Mutations in a nanobody designed against the toxin RelE

The target was the addiction module toxin RelE from the Bacteroidota/Chlorobiota group.

Target sequence: MGHGRKPLYFHPSCEKDYKALSDDVQADAGYNLDLVQQGKAPEVSFGPLHSLGSGVMELRLDEDTDTYRVVYVAKFSEAVFVLDAFKKKSPTGSRFPKNITERIRQRYEQARRMNEQLSK

Starting nanobody, numbered sequentially: QVQLQESGGGLVQAGDSLRLSCAASGRTDSIKYMGWFRQAPGKEREFVAGILWSGGSTHYADFVKGRFTISRDNVKNTVYLQMNSLKPEDTAVYYCAANDNLFISPYGSNYDYWGQGTQVTVSS

Co-folded model of the target and the binder:
């Protein structure tokens, strides 16, 4: 019902990559992340990344011919966490490179621990 | 250092149109994003519309899509909210807000600067 929105935290290693997105992509991602903070669905394409952690999701953002991903988790009780932001090198490929999936899994665990600390 | 001043509010009848303006002054070269919020008595402040200062992106809350249009004039450092087909439930104080970055800080608010607000009252 009428309740506040969850805070939004960026994983520290993600901040530089998010800021490197164009202003239009950052603004669209930010607006949609604000919807997620409210418990609403994004207005852009999105979907789960089950293999990277329970509740891990991606926003799929397009600008011209380029495709971008913003990876987040919203299922935690205390906050929405942004885990990664990057340009997808192959817009038609379904797999992320191993280095990207490994870092997302690491950041997911760090976010889970931070969420536990926030709930004290 | 950014000061925001809203104008254009007033009393109108349902179905009417109204245009709000928000003039920015001070360090306006630092503005990245500007938005309109509204607050009805006893309710929390809510997002209405937003616009990227230098890009093409605009965003609208669901309750105003199709009725309101946000635009900007970077020469005048002014953002406009054209409000058409007004309803009594649009009655609120409307606030202009601005950010000088697009990155949401874990410790800060989404908007750094706020105006004082302008009243819009829509009678049935």
């Amino acid at each position: 019902m009428g309740h506040g929105r969850k805070p939004l935290y960026f994983h520290p290693s993600c901040e530089k990559d998010y800021k490197a997105l164009s202003d239009d992509v950052q603004a669209d991602a930010g607006y949609n992340l604000d919807l997620v903070q409210q418990g609403k669905a994004p207005e852009v394409s999105f979907g789960p990344l089950h293999s990277l952690g329970s509740g891990v999701m991606e926003l799929r953002l397009d600008e011209d011919t380029d495709t971008y991903r913003v990876v987040y988790v919203a299922k935690f009780s205390e906050a929405v966490f942004v885990l990664d932001a990057f340009k997808k090198k192959s817009p038609t490929g379904s797999r992320f490179p191993k280095n990207i999936t490994e870092r997302i899994r690491q950041r997911y665990e760090q976010a889970r621990r931070m969420n536990e600390q926030l709930s004290k | 250092q950014v000061q925001l001043q809203e104008s254009g509010g007033g009393l109108v009848q349902a179905g009417d149109s109204l245009r709000l303006s928000c003039a920015a002054s001070g360090r306006t070269d630092s503005i990245k994003y500007m938005g309109w919020f509204r607050q009805a008595p006893g309710k929390e402040r809510e997002f209405v519309a937003g616009i990227l200062w230098s890009g093409g992106s605009t965003h609208y809350a669901d309750f105003v899509k199709g009725r309101f249009t946000i635009s900007r004039d970077n020469v005048k450092n002014t953002v406009y909210l054209q409000m058409n087909s007004l309803k009594p439930e649009d009655t609120a104080v409307y606030y202009c807000a601005a950010n000088d970055n697009l990155f949401i800080s874990p410790y800060g608010s989404n908007y750094d600067y706020w105006g004082q607000g302008t009243q819009v009252t829509v009678s049935s």

All structures and binding outcomes below came from computed predictions, not measurements.

Candidate 1. Against the target, the L102M/F103Y variant was predicted to perform far worse than the template, initially the starting nanobody. In CDR3, Leu102 had rested against target Asp23 and Gln26, and Phe103 against target Phe10, Glu15, Tyr18 and Lys19. A more flexible chain or an added hydroxyl may have disturbed this packing, but the variant could not be placed reliably.

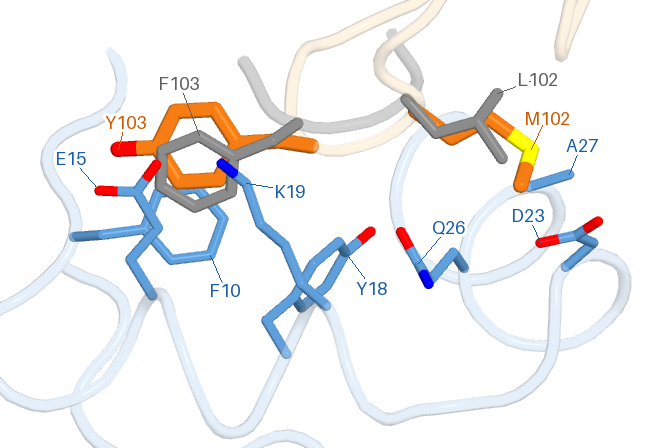
L102M and F103Y near target Phe10, Glu15, Tyr18, Lys19, Asp23 and Gln26, with old side chains gray, new ones orange and target residues blue. In every panel, a dashed line is a polar contact in that particular model; the text follows the consensus of the predictions, so the two can differ.

Candidate 2. The predicted outcome of K32S/L52I for engagement of the target was a large loss. Lys32 in CDR1 had formed a salt bridge with target Asp23, while Leu52 in CDR2 lay against target Asp23 and Asp24. Serine cannot supply that charge and isoleucine branches closer to the backbone, so either could have contributed. No dependable pose emerged.

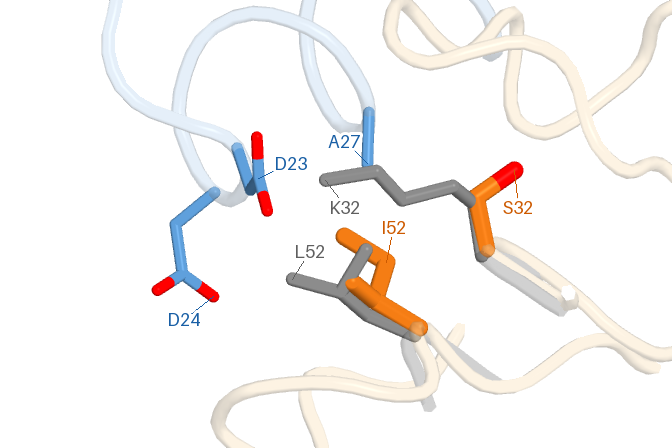
K32S and L52I overlaid on the template pose near target Asp23, Asp24 and Ala27.

Candidate 3. In the G55E/P106A variant, the modelled interaction was greatly weakened. Gly55 in CDR2 had only grazed target Asp24, as Pro106 in CDR3 had target Leu8. Glutamate near an aspartate may have been repelled, although the variant's position was too uncertain to confirm this.

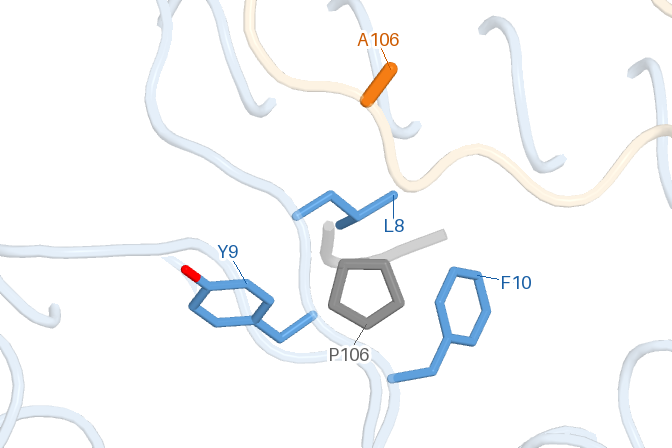
P106A overlaid on the template pose near target Leu8, Tyr9 and Phe10.

Candidate 4. For P106K/Y107S, predicted binding was higher. In CDR3, position 106 traded a faint contact with target Leu8 for one with target Glu15. Ser107 brushed target Arg5, whereas Tyr107 had lacked a consistent partner. Lysine could complement the glutamate's charge, but such marginal contacts explained little. Both mutations entered the template.

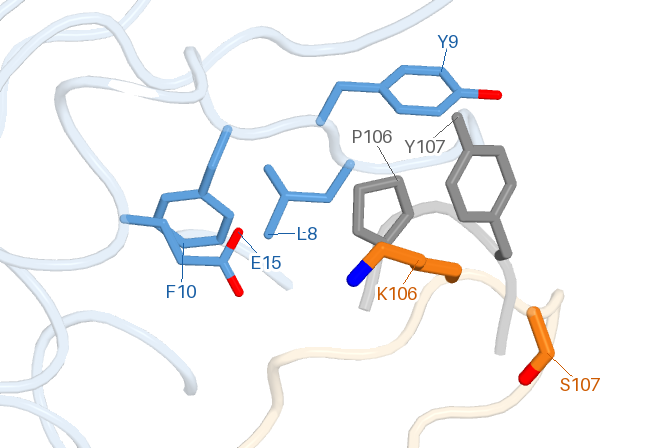
P106K and Y107S near target Leu8, Tyr9, Phe10 and Glu15.

Candidate 5. For the L102S/N110R variant, the interface was predicted to bind far worse, and its geometry was unresolved. Serine offered little of the nonpolar surface that Leu102 had laid against target Asp23 and Gln26. Asn110, also in CDR3, had made no lasting contact, but an effect of the arginine could not be excluded.

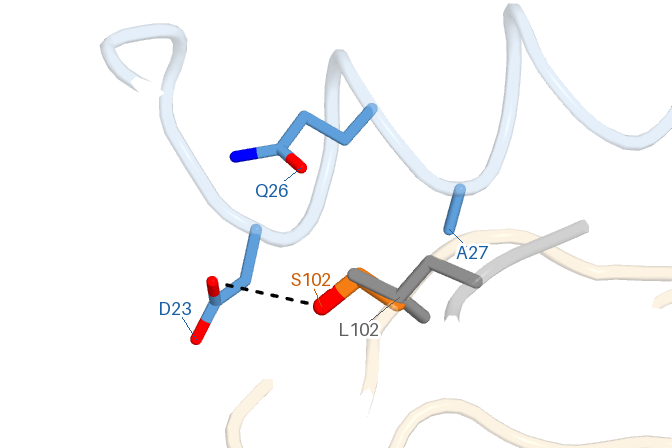
L102S near target Asp23, Gln26 and Ala27.

Candidate 6. The L52R/S54R variant was predicted to perform far worse than the template. Leu52 had packed against target Asp23 and Asp24, and its CDR2 neighbor Ser54 had just reached Asp23. Although arginines might seem suited to this acidic patch, no credible complex was obtained, suggesting that fit mattered more than added charge.

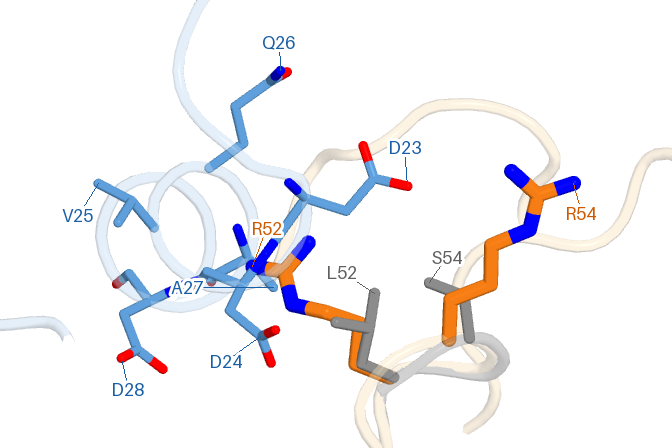
L52R and S54R overlaid on the template pose near target Asp23, Asp24, Gln26, Ala27 and Asp28.

Candidate 7. The computed outcome of L52F was a large loss of engagement, with no reliable pose. This lone mutation kept position 52 hydrophobic but substituted a larger, rigid ring. The space against target Asp23 and Asp24 therefore appeared to favor the particular shape of leucine.

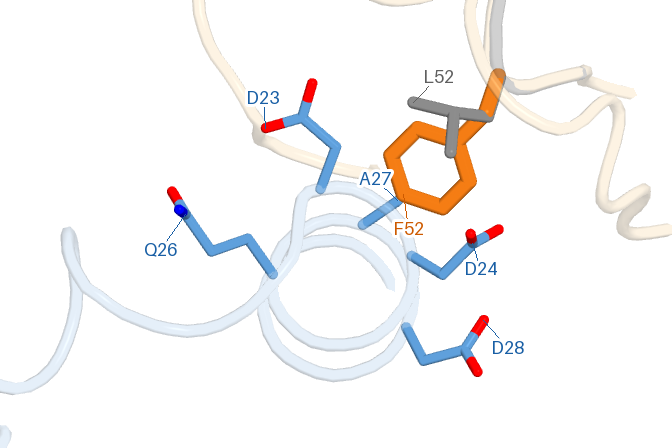
L52F overlaid on the template pose near target Asp23, Asp24, Gln26, Ala27 and Asp28.

Candidate 8. In the I104V/G108R variant, the predicted interaction was sharply weakened and the placement uncertain. Within CDR3, Ile104 had no persistent contact, and Gly108 only skimmed target Arg5. Arginine at 108 may have met charge repulsion or restricted the loop, but the two mutations were not separated.

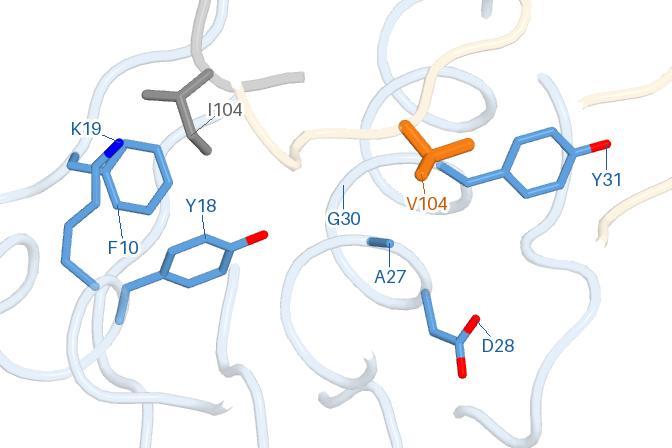
I104V overlaid on the template pose near target Phe10, Tyr18, Ala27, Gly30 and Tyr31.

Candidate 9. For H59N/F103Y, predicted binding was much lower, and no trustworthy pose was found. His59 in CDR2 had packed against target Ala27 and Tyr31 while hydrogen bonding to target Asp28. Asparagine can hydrogen bond but lacks the ring, which may have cost packing. Phe103 had no stable contact in this template, although F103Y had also been part of the first candidate's loss.

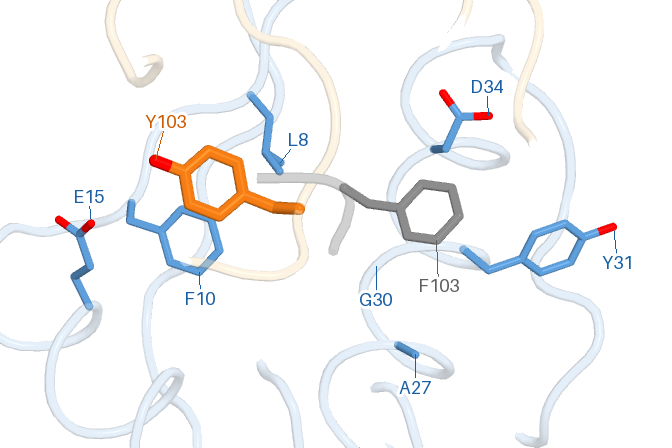
F103Y near target Leu8, Phe10, Glu15, Ala27, Tyr31 and Asp34.

Candidate 10. The Y33W/I104M interface was predicted to bind far worse. Tyr33 in CDR1 had leaned on target Ala27, while Ile104 had no regular partner. The larger tryptophan may have crowded the target helix, though the modelling gave no firm arrangement to inspect.

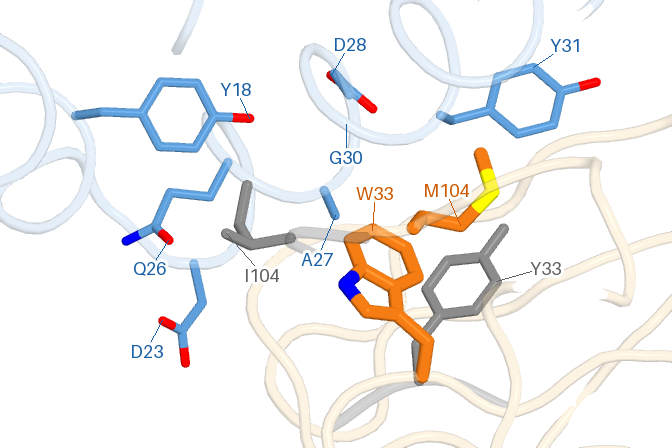
Y33W and I104M overlaid on the template pose near target Asp23, Gln26, Ala27, Gly30 and Tyr31.

Candidate 11. The L52K/K106I variant was predicted to fall far below the template and could not be docked convincingly. It replaced the leucine against target Asp23 and Asp24 and removed the lysine that grazed target Glu15. The result again fitted a shape preference at binder position 52, without isolating it.

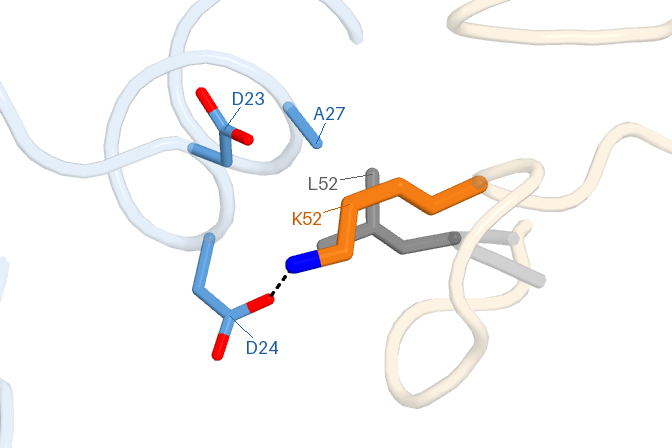
L52K near target Asp23, Asp24 and Ala27.

Candidate 12. The predicted outcome of W53L for engagement was an improvement. Neither tryptophan nor leucine at this CDR2 position touched the target consistently, so direct contacts did not explain the gain. The smaller side chain may have let the surrounding loops settle differently. Leu53 was carried forward.

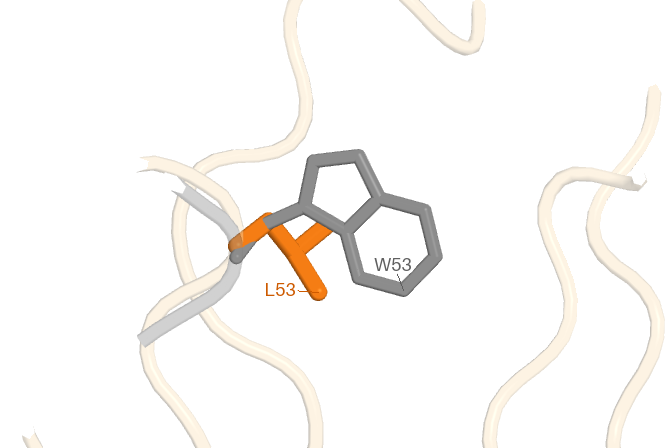
W53L, with no target residue close enough to be drawn.

Candidate 13. In the L52I/N110D variant, the modelled interaction was greatly weakened, leaving no dependable pose. In the updated template, Leu52 contacted target Ala27 as well as Asp23 and Asp24, and Asn110 hydrogen bonded to target Asp34. Isoleucine altered the packing shape, while aspartate replaced a hydrogen bond donor with a like charge. Either change was a plausible cause.

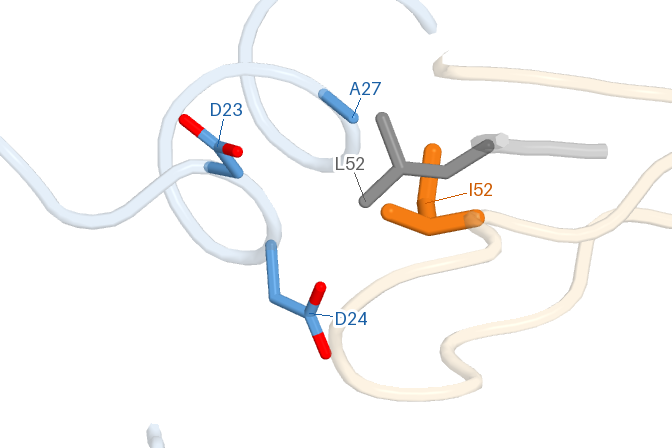
L52I near target Asp23, Asp24 and Ala27.

Candidate 14. For G56Y/F103H, predicted binding was much lower, and the pose shifted. In CDR2, the backbone hydrogen bond from Gly56 to target Asp24 was lost. Tyr56 instead packed against target Asp24, Asp28, Asp62 and Glu63 and hydrogen bonded to the backbone of that Asp62. His103 gave up the contacts Phe103 had made in this template with target Gly30 and Tyr31.

Elsewhere, Leu52 left target Asp23 and Asp24, Ser54 switched its hydrogen bond from Asp23 to Asp24, and Ile104 and Lys106 reached target Tyr31. The new contacts apparently did not compensate for those lost.

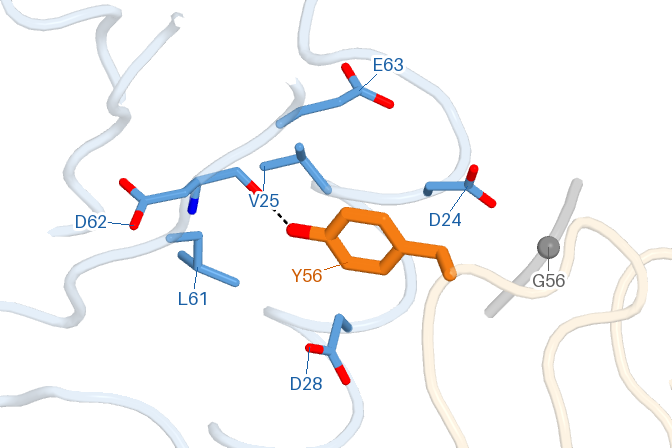
G56Y near target Asp24, Val25, Asp28, Leu61, Asp62 and Glu63.

Candidate 15. The H59L/S109D interface was predicted to bind far worse, and its arrangement was uncertain. Leucine might still pack against target Ala27 and Tyr31, but could not reproduce the hydrogen bond from His59 to target Asp28. Ser109 in CDR3 had no sustained contact. Together with H59N, this suggested a need for both ring and polar group, though neither mutation was tested alone.

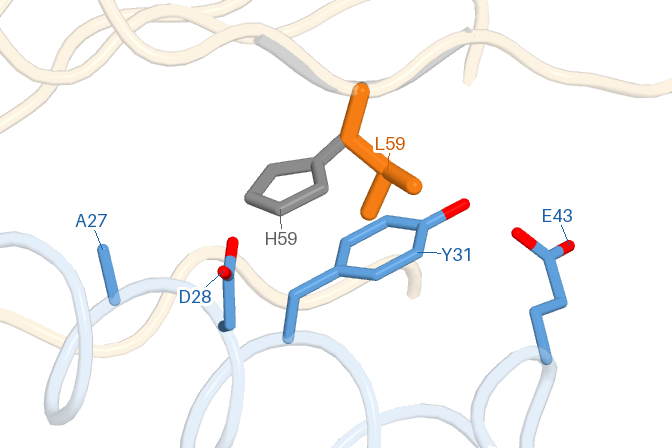
H59L overlaid on the template pose near target Ala27, Asp28, Tyr31 and Glu43.

Candidate 16. The K106Y/S109E variant was predicted to perform better than the template. Lys106 had by then only brushed target Leu8. In a shifted pose, Tyr106 lay across target Ala27, Gly30, Tyr31 and Asp34 and formed a backbone hydrogen bond to Asp34. Binder Ser105 and Ser107 also gained hydrogen bonds to Asp34.

The small alanine and glycine probably left room for a ring against the helix. Glu109, like the serine before it, had no consistent contact, so its share of the gain was unknown. Both mutations were retained.

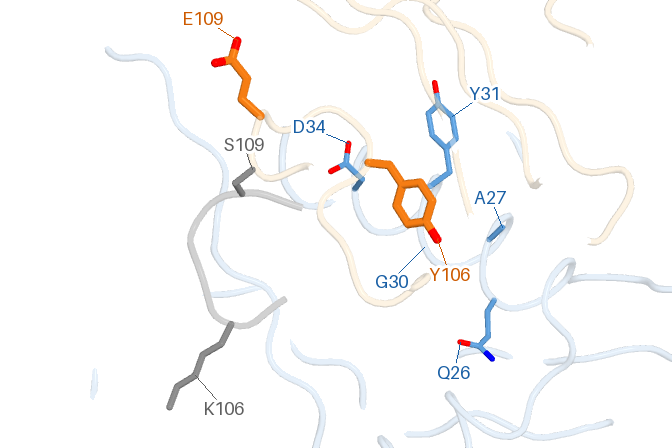
K106Y and S109E near target Gln26, Ala27, Gly30, Tyr31 and Asp34, with the previous binder overlaid on the new pose.

Candidate 16 was the best design overall, carrying W53L, P106Y, Y107S and S109E relative to the start. Its predicted binding was far better than that of the starting nanobody, and its interface was modelled with confidence.

Final nanobody sequence: QVQLQESGGGLVQAGDSLRLSCAASGRTDSIKYMGWFRQAPGKEREFVAGILLSGGSTHYADFVKGRFTISRDNVKNTVYLQMNSLKPEDTAVYYCAANDNLFISYSGENYDYWGQGTQVTVSS

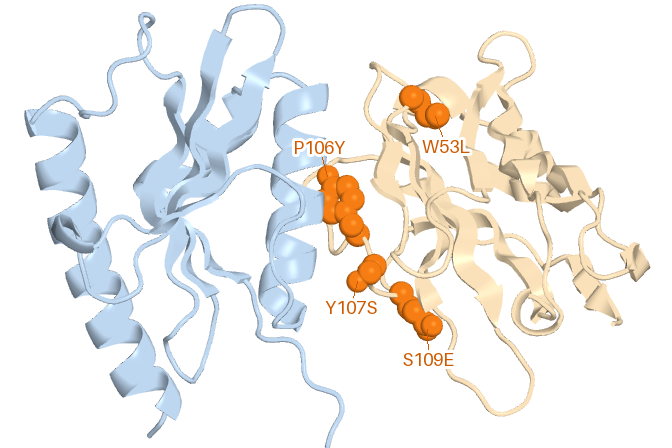
The final complex, with the target pale blue, the binder pale orange and side chains that differ from the start as orange spheres.

Overall, the predictions favored a binder fitted closely to the target helix running from Asp23 to Gln38. At its acidic start, they favored a positive Lys32 and a polar Ser54 for target Asp23, leucines at binder positions 52 and 102 for packing, and Gly56 and Ser57 for hydrogen bonds to target Asp24, with Ser57 also reaching Asp28. The polar ring of His59 bridged target Ala27, Asp28 and Tyr31, while framework Phe47 and the backbone of Tyr60 also engaged Tyr31.

In CDR3, the models favored aromatic side chains at 103, against target Phe10, Glu15, Tyr18 and Lys19, and at 106, over target Ala27 and Gly30. Small hydroxyl side chains at 105 and 107 suited target Arg5 and Asp34, with Ser107 also bonding to Gln38. Away from direct contact, leucine was preferred to tryptophan at 53.

The predictions argued most directly against phenylalanine at 52, and every other replacement of Leu52 also accompanied a large loss. On evidence from paired mutations only, they discouraged replacing Lys32, His59, Leu102 or Phe103, adding bulk at 33 or 56, and placing like charges near target Asp24, Asp34 or Arg5.